# Interface mutations in a minibinder against a GNAT family acetyltransferase

Target, an Actinomycetes GNAT family acetyltransferase: MVAFTAHTVVAADVSPEWVRGVLDGSEGSEGSEGSEGSEGSDGSDGSGATDLGAPMKPAFLSALAAYTGRRIGALDQMMLAGPLPGRPSPELTGLPELTEITDSGHPRVRRAHRYRDDVRVYAADGGLVLVGRGLAGRWEMAFEVEPDRQGRGLGRSLALAARHLLPPGAGAVWAQVSPGNAASVRTLLAAGYRPVGAEVLLVAR

Starting minibinder, 73 residues: MFIARLRIEFPELNEAKSDEEREEIKEKMRERLSEFFNEAVGPLGIEVDVEALLWRRKNGEIVAIVLIYLIKN

Structure prediction before any mutation:
């Protein structure tokens, strides 16, 4: 493996070749649905590649927090998808024309800009989707569906639209989802995103 | 193979006097985390590489981004 120690820059984002290798070499997680649900079954359910569950066990996270002098603030599943050609349209996404939100006072716009550059936020009836460059310049997406509009395919359409909203030259779009949010994980899977790892937020005391 | 990323709030670096000092503090953290992770996963027959960088947001907040990769297992 090419070392990523150069590291300071490369460690901020992973190469498209690495991403493609993970996606091509993944056998999926078909055994995961048969897991008992105990912590002992969190990872490696028939997958030869995944230790993604091992560092996320409560005892390990507690030890990590103590070792760093921080609190565990969040744990997220990291998922990614490749860009799709063409602008978002009803034919490509199943959504009517998206409307860009440019109001800098909008709470979701403010939150998106807190940690990202080049942010674009788009509204659909009952939801929104955004893309922007996160830490280390990688393209990230987020979406939101109003509670009374959930379960009707809008989330899938928004997540799919994000893949069409990337600028030329973007190699992938990244999403982060709470692991307890099974609906969002299913939505992102249905839109062609695949799990590739985890992120842990360590909050200063 | 990438397996985890840590995003670490790192206000201690606000008191650093130079970029060289900030890099030293970051490297010490990277070394500690490398020891921590490899000690934790070693009984599983796994070895990991740990890399770190610092990111300063527009609001002055400094975070460390730590990436953890499997070394051929």
């Amino acid at each position: 493996m090419v070392a990523f120690t150069a590291h300071t820059v490369v460690a901020a984002d992973v190469s498209p070749e690495w991403v493609r290798g993970v996606l091509d070499g993944s056998e999926g997680s078909e055994g995961s649905e048969g897991s008992e649900g105990s912590e002992g079954s969190d990872g490696s359910d028939g997958s030869g590649a995944t230790d993604l569950g091992a560092p996320m066990k409560p005892a390990f996270l507690s030890a990590l927090a103590a070792y760093t002098g921080r609190r565990i603030g969040a744990l997220d599943q990291m998922m990614l998808a490749g860009p799709l050609p063409g602008r978002p349209s009803p034919e490509l996404t199943g959504l009517p024309e998206l409307t860009e939100i440019t109001d800098s006072g909008h709470p979701r716009v403010r939150r998106a800009h807190r940690y990202r550059d080049d942010v674009r936020v788009y509204a659909a009836d009952g939801g929104l989707v955004l893309v922007g460059r996160g830490l280390a310049g990688r393209w990230e997406m987020a979406f939101e569906v109003e509670p009374d509009r959930q379960g009707r395919g809008l989330g899938r359409s928004l997540a799919l639209a994000a893949r069409h909203l990337l600028p030329p030259g973007a190699g992938a779009v990244w999403a982060q989802v709470s692991p307890g949010n099974a609906a969002s994980v299913r939505t992102l899977l249905a839109a062609g995103y695949r799990p590739v790892g985890a992120e842990v937020l360590l909050v200063a005391r | 193979m990438f397996i985890a990323r840590l995003r670490i709030e790192f206000p201690e670096l606000n008191e650093a006097k130079s970029d060289e000092e900030r890099e030293e503090i970051k490297e010490k953290m990277r070394e500690r985390l490398s020891e921590f992770f490899n000690e934790a996963v070693g009984p599983l027959g796994i070895e990991v590489d740990v890399e770190a960088l610092l990111w300063r947001r527009k609001n002055g907040e400094i975070v460390a981004i730590v990436l953890i990769y499997l070394i051929k297992n």

In the starting model, the binder's first strand paired with target strand A198–L202. Its second helix lay against target F60, A63, L64 and Y67, while its second strand and the following loop reached target L135, A136, Y115 and D117. All structures and binding outcomes described here were computed, not measured.

Each step mutated the running best, and its mutations were carried forward only where stated.

## The paired strand and second helix

Step 1, R7→Y, replaced a first-strand arginine that formed a salt bridge with target E199, touched L201 and shared backbone hydrogen bonds with V200 and L202. The variant was predicted to be affinity-lowering. It could not be placed reliably on the target, so a poor fit of the bulky ring remained a conjecture.

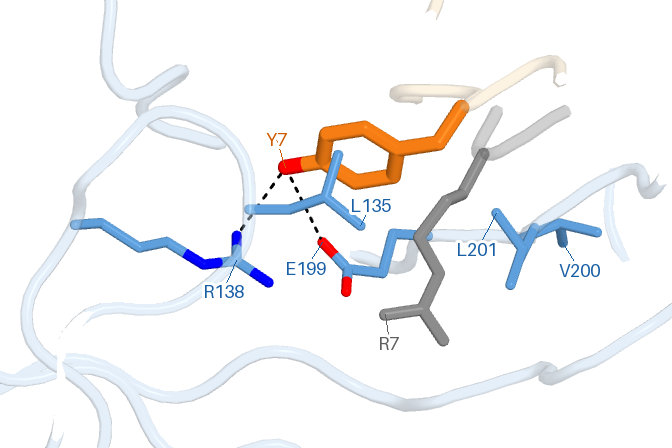
R7→Y near target L135, E199 and L201, with the old side chain gray, the new one orange and target residues blue. Throughout, dashed lines are the polar contacts of just the one model drawn; the text follows the consensus of the predictions, so the two can differ.

Step 2, F36→I + F37→V, changed two second-helix residues that rested on target F60 and L64, the first also reaching A63 and Y67. Once both were in place, the binder was expected to bind more loosely. No dependable pose emerged. Reduced hydrophobic coverage was plausible, but neither mutation could be singled out.

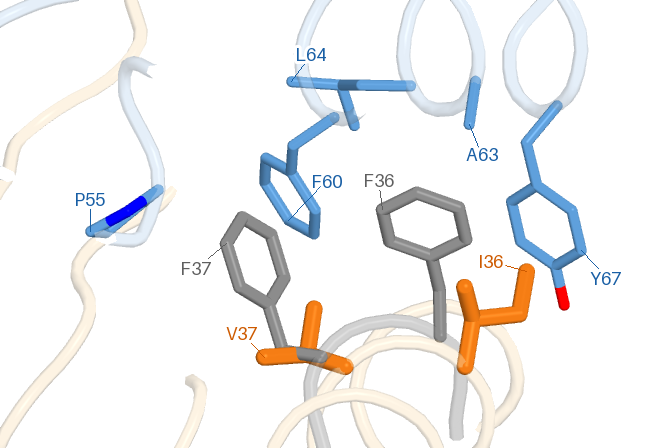
F36→I + F37→V, laid onto the earlier pose, near target F60, L64 and Y67.

Step 3, V41→Y, altered a second-helix position with no consistent target contact. Compared with the running best, it was predicted to enhance affinity greatly, and it was carried forward. The tyrosine reached target P55 and the binder shifted, with its R5 and L67 gaining contacts to target D13. The larger side chain probably bridged a gap that valine could not span.

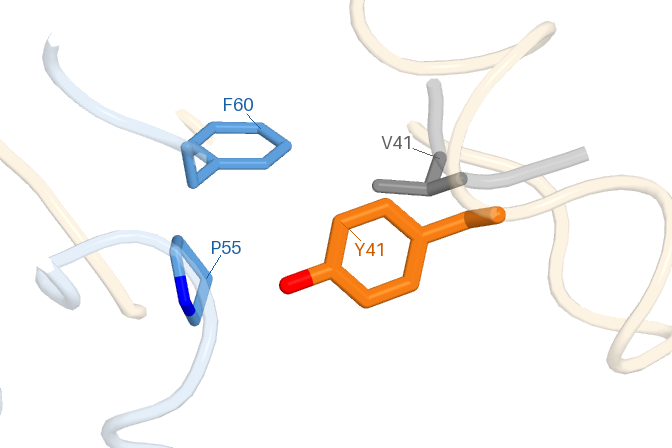
V41→Y near target P55 and F60.

Step 4, F2→E, replaced a first-strand ring lying against target V14, W18, M78 and V196. Following this mutation, the binder was modelled as binding more weakly. In a shifted pose, glutamate retained only M78 from that group and formed a salt bridge with target R138. The charge pair apparently did not repay the lost hydrophobic packing.

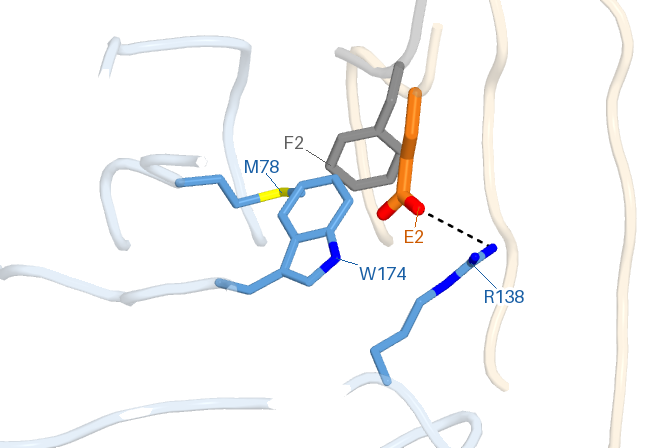
F2→E near target M78 and R138, with the old binder laid onto the new pose.

Step 5, R7→I, exchanged the arginine that now touched target L135 and L201 while pairing with E199. Predicted binding improved, and the mutation was kept. Isoleucine gave up the salt bridge but lay against all three residues and preserved the backbone pairing, while binder K58 gained hydrogen bonds to the backbone of target H113 and R116. A compact, β-branched side chain probably suited this strand better than arginine or tyrosine.

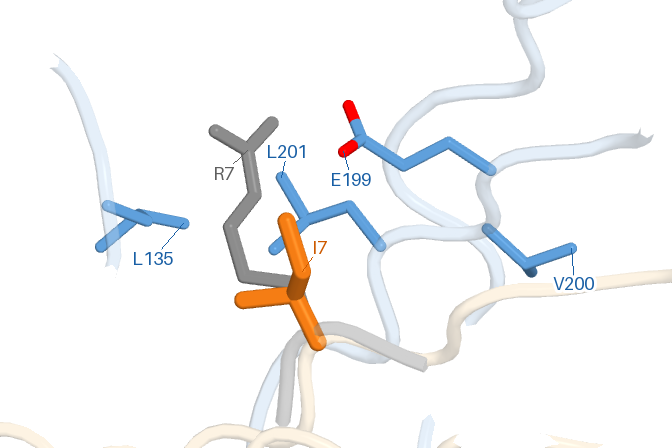
R7→I near target L135, E199 and L201.

Step 6, F2→I, again removed the ring touching target V14, W18, M78 and V196. The variant was computed to be affinity-lowering. Isoleucine only grazed target V196. Together with the glutamate result, this suggested that the position needed reach and surface area as well as hydrophobicity.

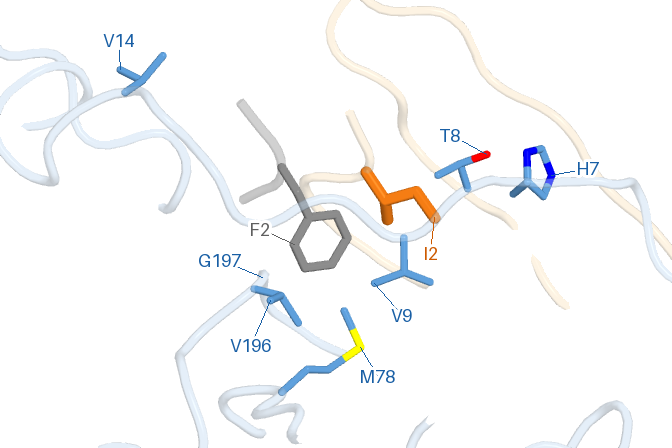
F2→I near target V14, M78 and V196.

Step 7, I7→P + W55→Y, changed the isoleucine backbone-paired with target V200 and L202, and a second-strand tryptophan resting on target L135 and A136. With both introduced, the binder was predicted to bind far more loosely. Tyrosine kept the tryptophan's partners, but proline, which has no amide hydrogen, lost the bond to target V200. Interrupted strand pairing was a plausible cause, although neither mutation was tested alone.

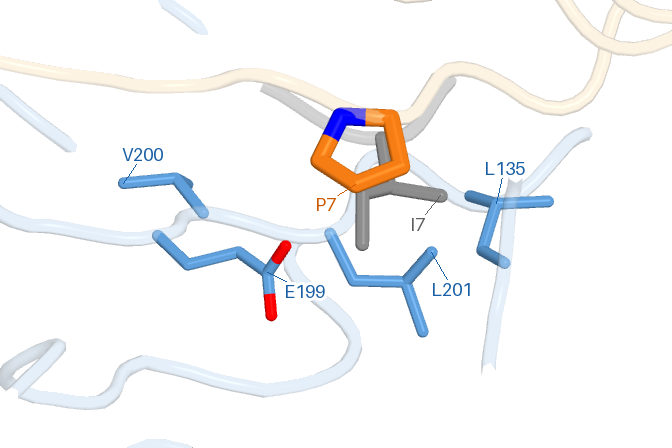
I7→P near target E199, V200 and L201.

Step 8, F37→M, replaced a helix residue in contact with target F60 and L64. Relative to the running best, it was predicted to reduce affinity sharply. Methionine kept only F60, the pose moved, and binder R32 lost a hydrogen bond to target Y67. The penalty may have reflected this wider rearrangement.

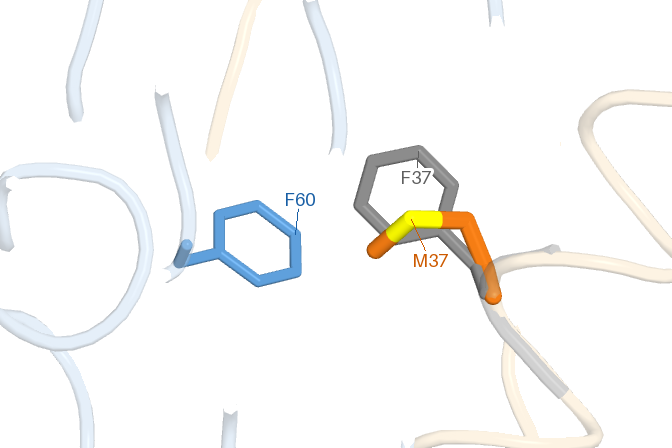
F37→M near target F60, with the old binder laid onto the new pose.

## The second strand, its loop and the helical face

Step 9, L53→K, changed a second-strand leucine that touched target A12. Following it, the binder was expected to bind more strongly, and the variant became the running best. Lysine lay against target E27 and hydrogen-bonded to its backbone. As the pose shifted, binder F2 traded target V14 and W18 for V19, L23 and G197. Either the polar contact or the repacking could have helped.

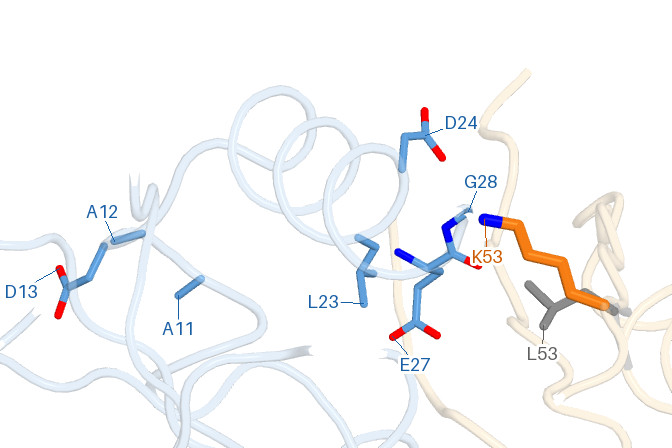
L53→K near target A12, L23 and E27.

Step 10, R32→E, reversed the charge of a second-helix residue that touched and hydrogen-bonded to target Y67. Computed binding roughly held, and the running best was unchanged. Glutamate lost the bond to the target's backbone but kept the packing and the bond from its own backbone, suggesting that the positive charge contributed little.

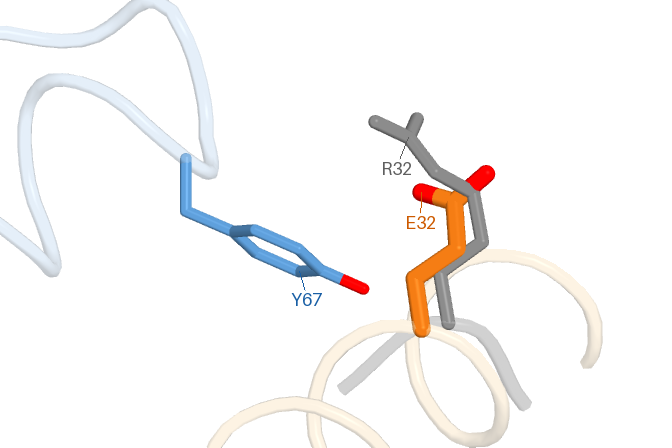
R32→E near target Y67.

Step 11 combined F36→I + K58→E. The phenylalanine had covered target F60, A63, L64 and Y67, while the loop lysine had paired with target D117 and bonded to the backbone of H113 and R116. The variant was predicted to be strongly affinity-lowering. In a shifted pose, isoleucine retained only target F60 and Y67, and glutamate sat against the like-charged D117. Either change could have been costly.

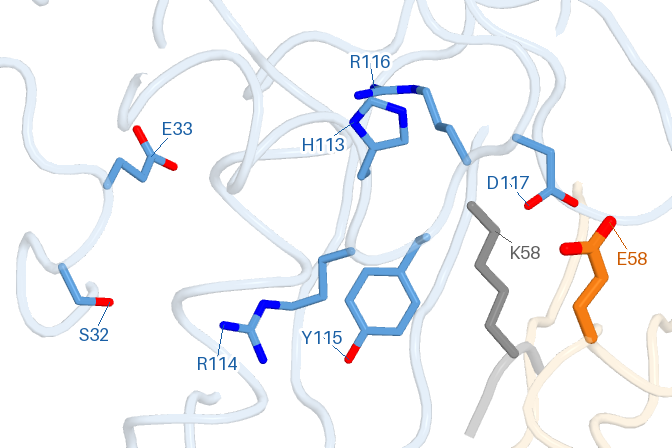
K58→E, from the double mutant, near target H113, R116 and D117.

Step 12 applied K58→E alone to the lysine engaging target H113, R116 and D117. Once it was in place, the binder was modelled as binding far more loosely. The salt bridge and hydrogen bonds disappeared, and the pose moved. This mutation thus sufficed for a large penalty, probably because a carboxylate repels aspartate and cannot donate hydrogen bonds to backbone carbonyls.

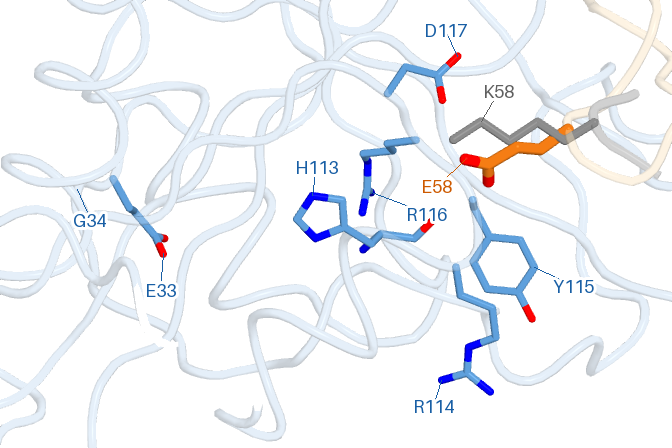
K58→E alone near target H113, R116 and D117.

Step 13, F37→V, shortened a helix residue then touching target M56 and F60. Compared with the running best, it was predicted to roughly preserve affinity, and it was not kept. Valine made only marginal contact with target F60, which binder Y41 now reached, perhaps in compensation. The ring was therefore dispensable in this background; the contacts did not explain why methionine had fared so differently in the earlier one.

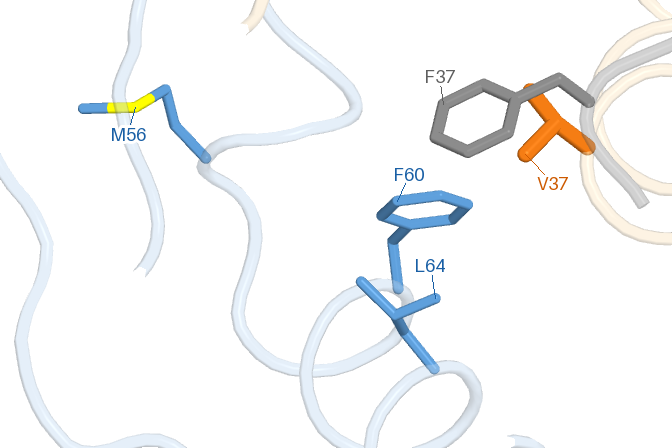
F37→V near target M56, F60 and L64.

Step 14, Y41→M + K58→Y, replaced the tyrosine on target P55 and the lysine bonded to target H113, R116 and D117. Following these mutations, the binder was expected to bind much more weakly. The pose shifted, methionine found no stable partner, and the new tyrosine merely brushed target H113 and D117. Both losses may have mattered, but their shares were unresolved.

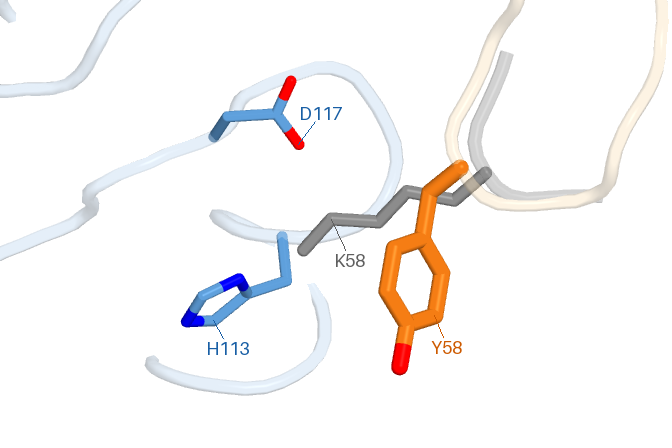
K58→Y near target H113 and D117, with the old binder laid onto the new pose.

Step 15, F36→E + Y69→I, changed the ring covering target F60, A63, L64 and Y67, and a third-strand tyrosine lying on target R20 and L23. Predicted binding worsened greatly. Neither new residue maintained contact, and binder F2 moved to a different patch. Placing a charge against a hydrophobic surface was probably unfavorable, though its effect could not be separated from the loss of the tyrosine.

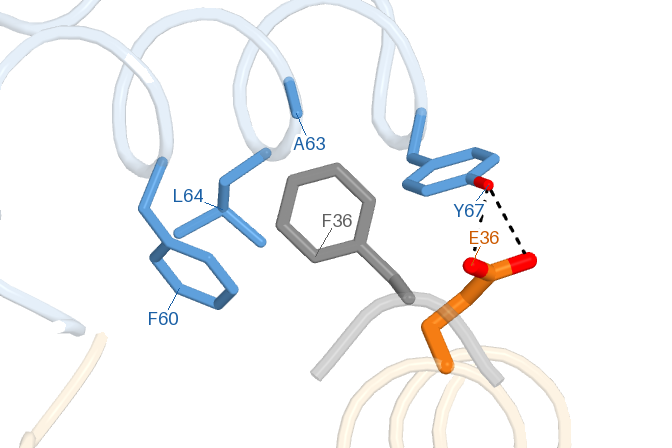
F36→E near target F60, A63, L64 and Y67.

## The margins of the binder's sheet

Step 16, E9→W, altered the loop residue after the first strand, which touched target V203 and A204 and hydrogen-bonded with R70, L202 and A204. The variant was computed to be strongly affinity-lowering. Tryptophan gained packing against target Y115, L135 and L201 but lost A204, and the binder's I65 and Y69 lost contacts as the pose shifted. Accommodating the large ring apparently disturbed more than it added.

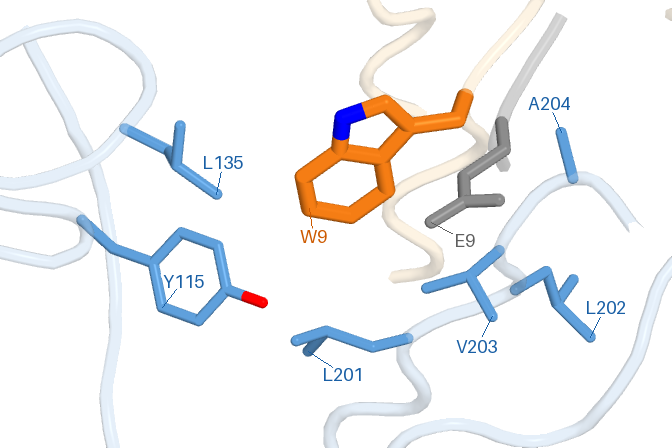
E9→W near target Y115, L135, L201 and A204.

Step 17, I46→Y + L67→D, changed a second-strand isoleucine without a regular target partner and a third-strand leucine resting on target L23. With both in place, the binder was predicted to bind more tightly, and the pair was retained. Tyrosine lightly touched target L52, aspartate only skimmed L23, and binder K53 gained a hydrogen bond to the backbone of target L23. Salt bridges to target E199 and R70 were lost. These contacts did not clearly explain the gain, and neither mutation could be credited alone.

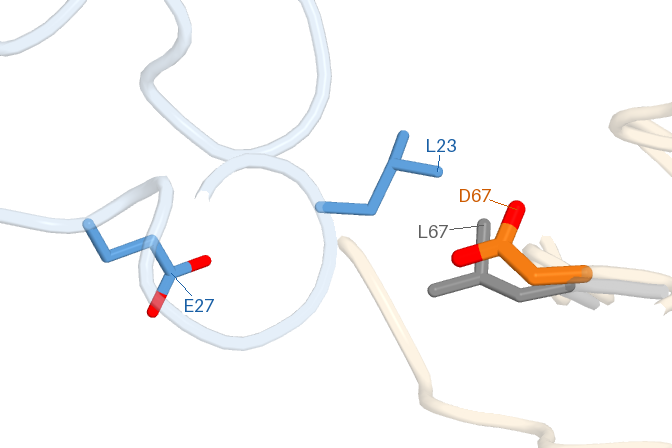
L67→D near target L23 and E27.

## The whole interface

The best design carried R7→I + V41→Y + I46→Y + L53→K + L67→D and was predicted to bind far better than the start.

Its sequence was: MFIARLIIEFPELNEAKSDEEREEIKEKMRERLSEFFNEAYGPLGYEVDVEAKLWRRKNGEIVAIVDIYLIKN

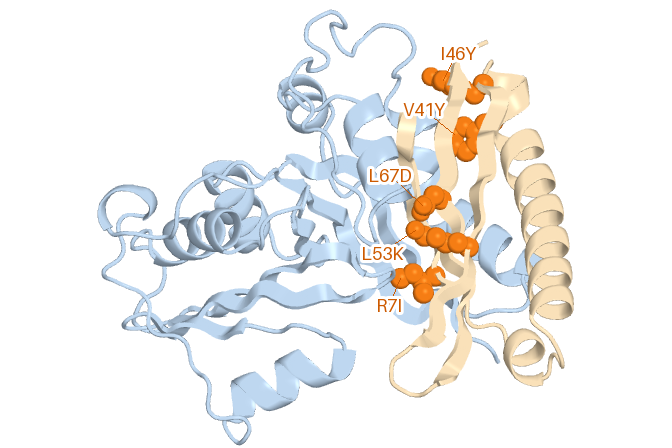
The final complex, with the target pale blue, the binder pale orange and side chains that differ from the start as orange spheres.

The predictions favored a first strand fully paired with target A198–L202, carrying a large aromatic side chain at position 2 and a compact, branched hydrophobic one at position 7. On the second helix, they favored tyrosine at position 41, reaching target P55. Binder F36 covered the target's F60–Y67 surface, and every variant lacking it fared worse, although it was never mutated alone. Lysine was preferred at position 53, within reach of the target backbone, and especially at position 58, beside target D117. Binder Y46 and D67 were supported only as a pair.

Position 32 tolerated charge reversal, and position 37 tolerated valine but, in an earlier background, not methionine. The predictions argued against smaller side chains at position 2, tyrosine and probably proline at position 7, tryptophan at position 9, and negative charge at position 58.